Sequential mutation of a nanobody against a bacterial PIN domain-containing protein

Target, a PIN domain-containing protein from Bacteria: MYLLDTNIYINFYDRYYRKEYFPSFWNVLPNILNKYVVIPDKVISEAVQSPWFNQWIDEHYEGKLLKSTQYVARWGEVLNHVRMCGFYQEKALTSSGGWAEEKIADGWLIAIAKEENYTVVTQEEAVPSLNKDNPSKRAKIPDVCGQLGVRCINMNEFFKEVSLEV

Starting binder, a nanobody (VHH) of 112 residues: EVQLVESGGGLVQAGGSLRLSCVASGITDDRFVMAWYRQPPGNERDWVATIVGDATFYADSVKGRFTVSRDNAKNTLYLQMNSLEPEDTATYYCWDVENEIWGQGTLVTVSS

Residues were numbered sequentially along each chain as shown. The structures and the effects of mutation were all computed, not measured: each effect came from comparing how a structure prediction model scored the interfaces of two designs. Each variant was compared with the incumbent, the best design so far.

The site on the target combined helical residues, among them V72, A73, W75, G76, L79, R83 and K91, with loop residues such as K67, S95, A100 and E102. It had a nonpolar center with charged residues around it. In the starting binder, F32 and V33 of CDR1 covered target A73, V72 and W75. In CDR2, T50 contacted target W75 and hydrogen-bonded to the backbone of A100, V52 lay on G76, and F57 sat among L79, R83, L93 and A100. The T56 backbone hydrogen-bonded to target R83. Framework residues W47 and D60 reached the loop around target T94. In CDR3, V97 met target W108, E98 met V72, and E100 formed a salt bridge with K67 while lying close to the like-charged E102.

The first variant carried the mutation E100→W. It ranked far lower than the incumbent, which was retained. Binder E100 had paired with target K67 and rested against T69. The model gave no dependable placement for W100, so its new contacts could not be read. Tryptophan has no negative charge, and losing the salt bridge probably contributed to the drop.

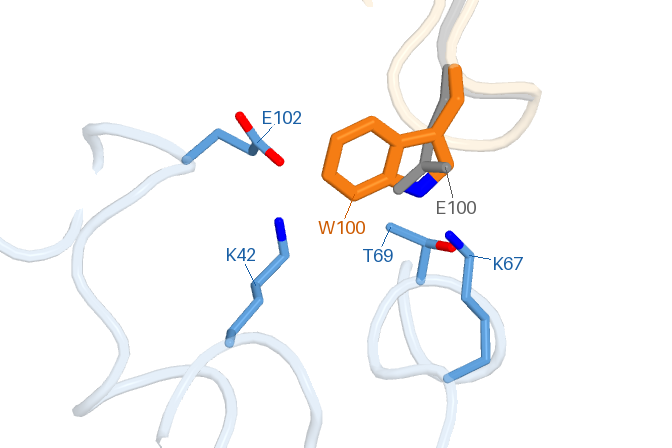
Close-up of E100→W laid onto the earlier design's pose, with the old side chain in gray, the new one in orange and target residues K42, K67, T69 and E102 in blue. Here and below, any dashes link polar atoms that lie close in one sampled model; the text counts only contacts that most of the models share.

The next variant carried E98→W, also in CDR3. The predicted effect was strongly negative, and the incumbent stayed. E98 had touched target V72; W98 covered T69, Q70 and V72, and neighboring binder E100 gained a hydrogen bond to T69. The variant therefore made more contacts but ranked much lower, and the contacts do not explain why.

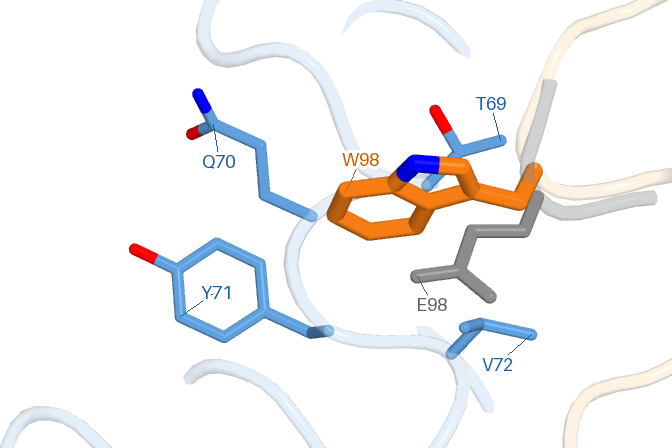
Close-up of E98→W with target residues T69, Q70, Y71 and V72.

V52→M+E100→Q was tested as a pair. Predicted affinity was far lower, leaving the incumbent in place. V52 had sat on target G76, and E100 had bridged to K67. Neither new side chain was placed reliably. Glutamine is polar but uncharged, so loss of the charge pair with K67 is a plausible factor, although the longer methionine may have contributed and the two effects cannot be separated.

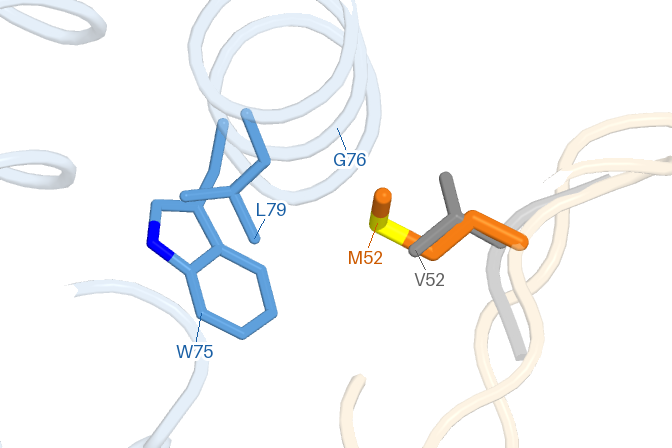
Close-up of V52→M with target residues W75, G76 and L79.

The variant W95→N changed a CDR3 residue at the edge of the site. It ranked level with the incumbent, which was kept. Both W95 and N95 made only marginal contact with target E102. Elsewhere, binder Y37 came to rest on E102 and the E98 backbone gained a hydrogen bond to T69, while D60 lost its packing on S95. Since the original tryptophan had contributed so little contact, its replacement probably had little to disrupt.

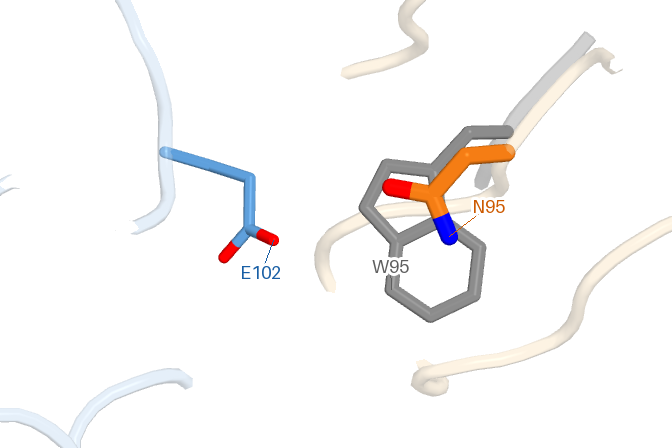
Close-up of W95→N with target residue E102.

F32→L+V52→D altered CDR1 and CDR2 together. The variant ranked far below the incumbent, which was not replaced. F32 had covered target A73 and V52 had covered G76; the model was unsure where either replacement sat. Aspartate puts a negative charge where a nonpolar side chain had been, a likely penalty, but the loss of the aromatic ring at position 32 could also have mattered.

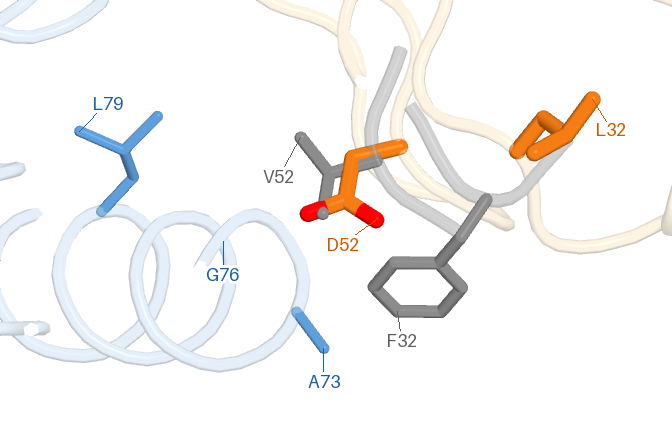
Close-up of V52→D and F32→L with target residues A73, G76 and L79.

T50→Q+F57→Q placed two glutamines in CDR2. The predicted effect was negative and large, so the incumbent stood. T50 had contacted target W75 and hydrogen-bonded to the A100 backbone, while F57 had filled the space among L79, R83, L93 and A100. Neither glutamine had a trustworthy position. Replacing an aromatic ring with a polar chain at position 57 probably cost nonpolar contact, though T50→Q may share the blame.

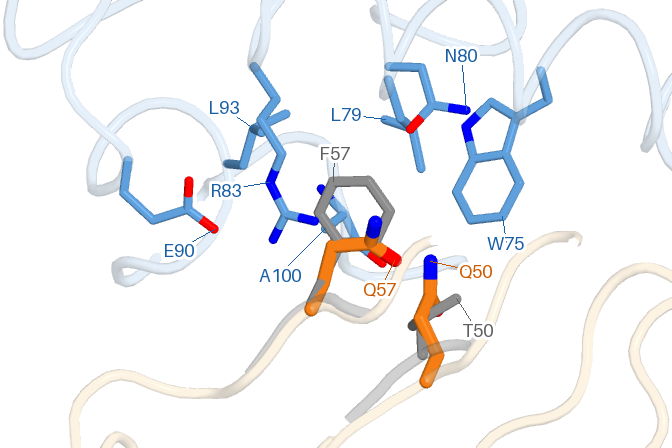
Close-up of F57→Q and T50→Q laid onto the earlier design's pose, with target residues W75, L79, N80, R83, E90, L93 and A100.

E100→L was tested alone. Predicted affinity fell by a wide margin, and the incumbent was unchanged. The salt bridge from E100 to target K67 was again at stake, and the pose of L100 was too uncertain to interpret. Leucine is nonpolar and cannot pair with lysine's charge, which probably explains part of the loss.

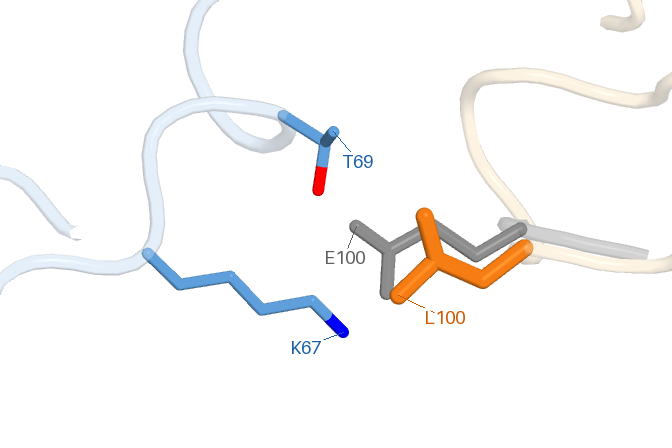
Close-up of E100→L with target residues K67 and T69.

V33→L+Y58→E+W95→Y spanned all three CDRs. This variant ranked far lower and was not adopted. V33 had packed against target V72 and W75, whereas Y58 and W95 had only grazed T94 and E102. None of the three new side chains was modelled with confidence. One possible factor was the added negative charge of Y95's companion E58, but the combination does not show which mutation was responsible.

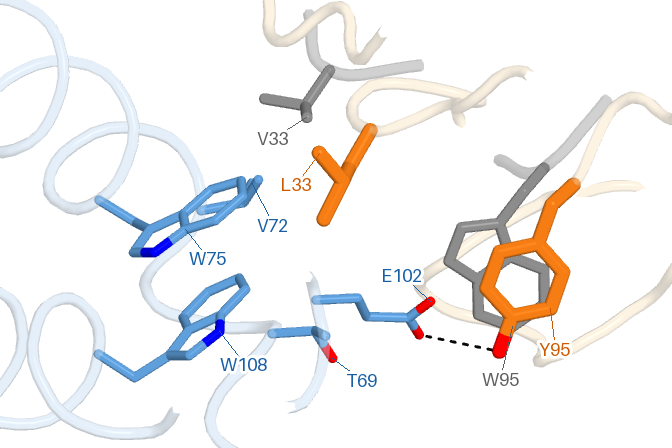
Close-up of V33→L and W95→Y with target residues T69, V72, W75, E102 and W108.

T56→R+Y58→K added two positive charges to CDR2. The predicted effect was negligible, and the incumbent was kept. T56 had hydrogen-bonded through its backbone to target R83; R56 held no stable contact, and K58 grazed T94 much as Y58 had. Binder K63 gained a salt bridge with target E90, and V97 gained contact with V72. These gains may have offset the lost hydrogen bond.

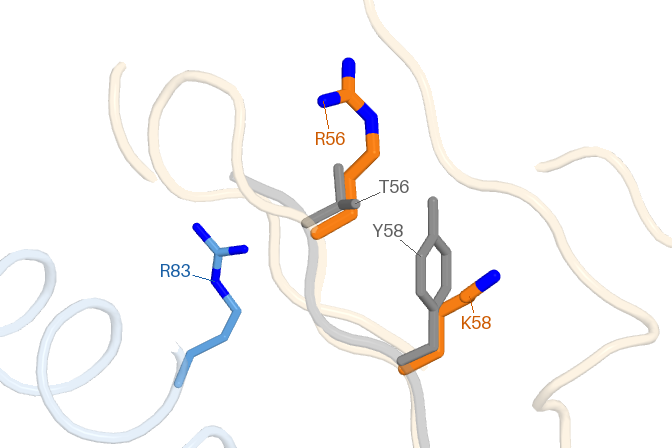
Close-up of T56→R and Y58→K with target residue R83.

R31→L+F32→Y changed adjacent CDR1 residues. The variant ranked higher and became the incumbent, carrying L31 and Y32 forward. Neither R31 nor L31 had a lasting target contact, and Y32 covered target A73 just as F32 had. The listed contacts therefore do not account for the gain, nor do they show which mutation produced it.

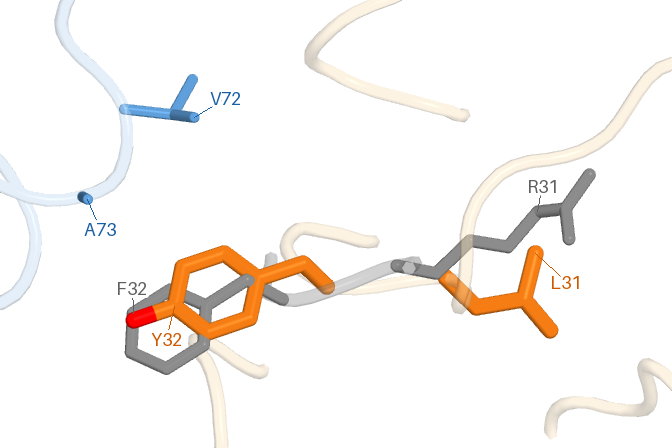
Close-up of F32→Y and R31→L with target residues V72 and A73.

F57→Y was made on that new incumbent. Its predicted effect was positive, and Y57 was carried forward. The tyrosine kept the contacts of F57 with target L79, R83, L93 and A100. Elsewhere, Y32 lost its packing on A73 and V52 its packing on G76. Tyrosine keeps the aromatic ring and adds a polar hydroxyl, which may suit a pocket that is partly nonpolar and partly polar.

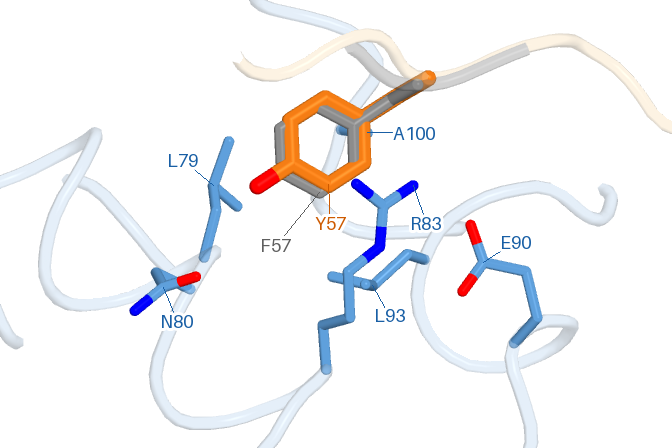
Close-up of F57→Y with target residues L79, N80, R83, E90, L93 and A100.

Y32→F+Y57→F returned two tyrosines to phenylalanine. Predicted affinity was lower, and the incumbent kept both tyrosines. F32 packed on target A73, which Y32 had only grazed, and F57 held the same four neighbors as Y57. Binder D60, however, lost a salt bridge with target K91. The loss of that charge pair may have outweighed the better contact at position 32, but the pair of mutations leaves their separate effects open.

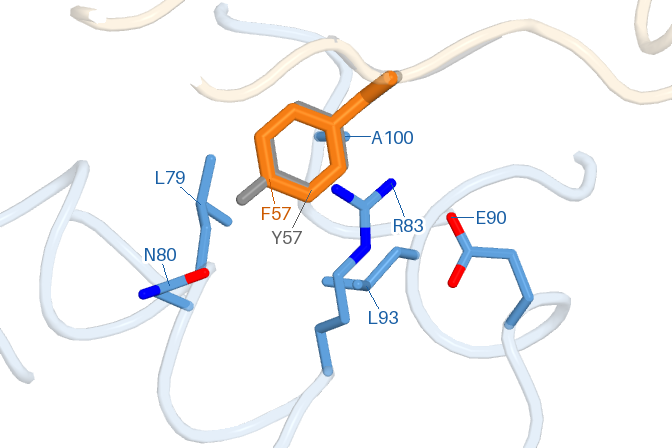
Close-up of Y57→F with target residues L79, N80, R83, E90, L93 and A100.

A59→Y enlarged a small side chain in CDR2. The variant ranked about equal to the incumbent, which remained. A59 had only grazed target T94, while Y59 packed on S95, and binder K63 gained contact and a salt bridge with E90. Added size brought added contact but no predicted benefit, perhaps because these contacts lay at the edge of the site.

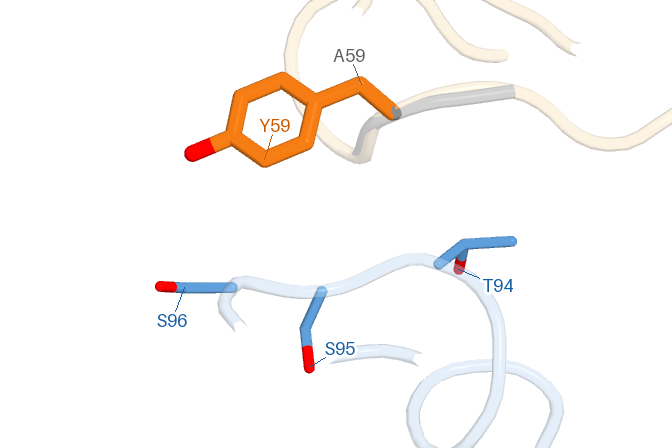
Close-up of A59→Y with target residues T94, S95 and S96.

V52→W placed a large aromatic side chain in the middle of CDR2. The predicted effect was strongly negative, so V52 was retained. V52 had packed on target W75; W52 instead met A73 and G76 and hydrogen-bonded to the V72 backbone. Binder V33 and T50 both lost their contact with W75, and E100 came close to the like-charged E102. The bulk of tryptophan probably disturbed its neighbors more than its own contacts could repay.

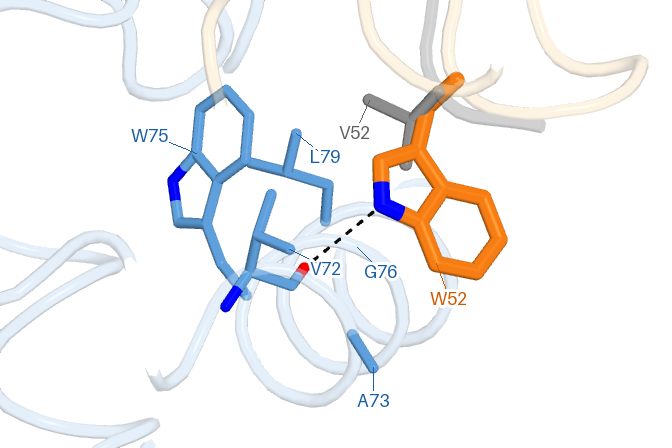
Close-up of V52→W with target residues V72, A73, W75, G76 and L79.

Y57→F+E100→P joined a CDR2 mutation to one in CDR3. It ranked far lower, and the incumbent was unaltered. F57 kept the neighbors of Y57, but P100 had no lasting contact, whereas E100 had bridged to target K67 despite lying near the like-charged D41. D60 again lost its salt bridge with K91. Removing the negative charge at position 100 is a likely contributor, though Y57→F was present too.

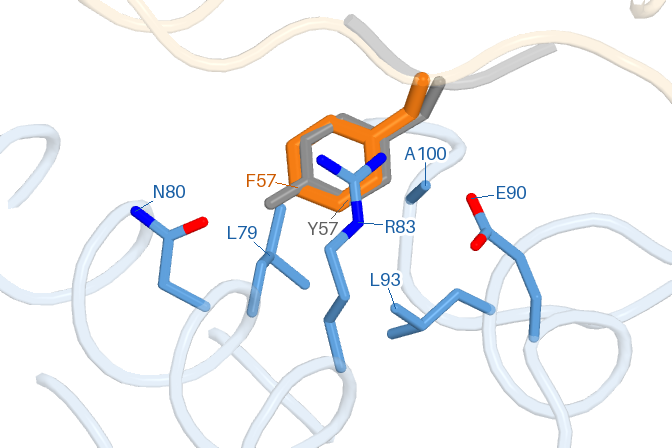
Close-up of Y57→F with target residues L79, N80, R83, E90, L93 and A100.

Y32→E+Y58→K+V97→P touched all three CDRs. Predicted affinity was much lower, and none of the mutations was kept. Y32 had grazed target A73, but E32 made no stable contact. K58 still grazed T94. P97 stayed on E102 but lost W108, while binder V52 gained contact with G76. A charged glutamate probably fits poorly beside nonpolar A73, yet the loss at W108 may matter equally.

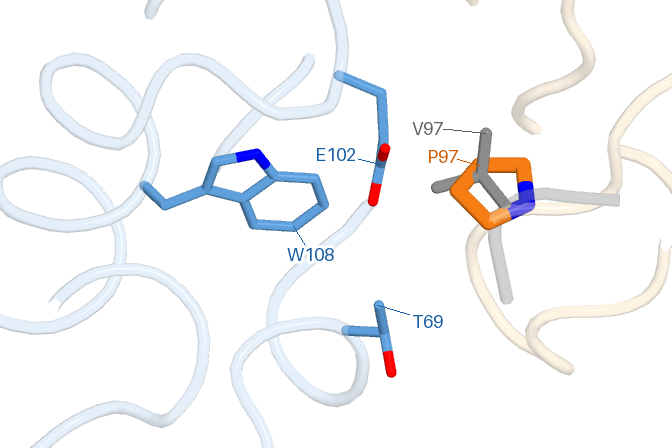
Close-up of V97→P with target residues T69, E102 and W108.

Y32→F+V33→G+Y58→L combined two CDR1 mutations with one in CDR2. The variant ranked higher and became the incumbent with all three. F32 packed on target V72 and A73, more than Y32 had. G33 gave up the W75 contact of V33 and only brushed V72, and L58 grazed T94 as Y58 had. V52 gained packing on G76, and D60 gained packing and a backbone-to-backbone hydrogen bond with T94. Phenylalanine's nonpolar ring probably suited V72 and A73, but the gain belongs to the three mutations together.

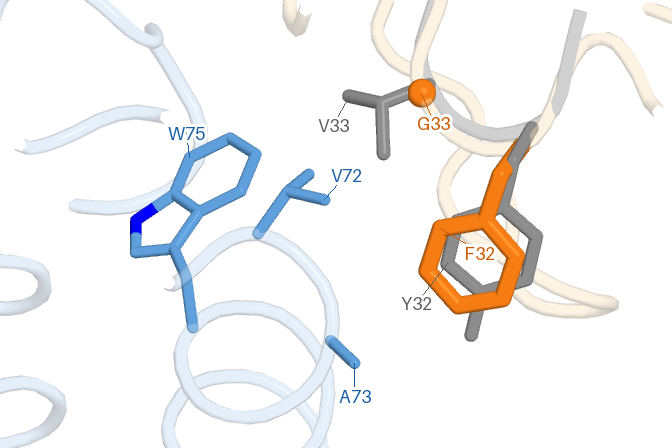
Close-up of Y32→F and V33→G with target residues V72, A73 and W75.

This was the best design overall, ranking far higher than the starting binder, with a confidently predicted interface. It differed from the start by R31→L, V33→G, F57→Y and Y58→L.

Final design: EVQLVESGGGLVQAGGSLRLSCVASGITDDLFGMAWYRQPPGNERDWVATIVGDATYLADSVKGRFTVSRDNAKNTLYLQMNSLEPEDTATYYCWDVENEIWGQGTLVTVSS

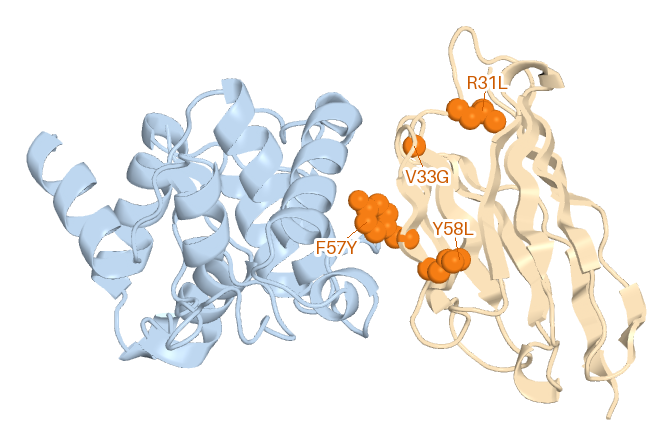
The whole final complex, with the target in pale blue, the binder in pale orange and the side chains that differ from the start as orange spheres.

For this target, the predictions favor a nonpolar center framed by well-placed polar and charged contacts. Binder position 100 should stay glutamate, facing target K67: tryptophan and leucine each ranked far lower alone, as did glutamine and proline in combinations. Position 52 favors the compact, nonpolar valine beside W75 and G76. Tryptophan alone was strongly unfavorable, and methionine and aspartate appeared only in poor combinations.

Position 57 calls for an aromatic side chain among target L79, R83, L93 and A100. Tyrosine outranked phenylalanine in the direct comparison, and in the final design its side chain also hydrogen-bonded to the N80 backbone. Position 32 suits an aromatic ring near V72 and A73. Both phenylalanine and tyrosine occurred in improved designs, while leucine and glutamate occurred only in poor combinations. Glycine at position 33 was acceptable alongside F32 and L58, but its own effect is unknown.

At position 98, tryptophan is best avoided. T50 and V97 are sensibly kept for their contacts with target W75 and A100, and with E102 and W108, although their replacements were tested only in combinations. W47 and D60 also support the interface around T94, but neither was mutated. Positions 59 and 95 appeared tolerant in the single changes tried, so they offer room for variation more than an obvious route to stronger predicted binding. Above all, extra contact should not be taken as improvement: both tryptophan at 98 and tryptophan at 52 gained contacts and still ranked far lower.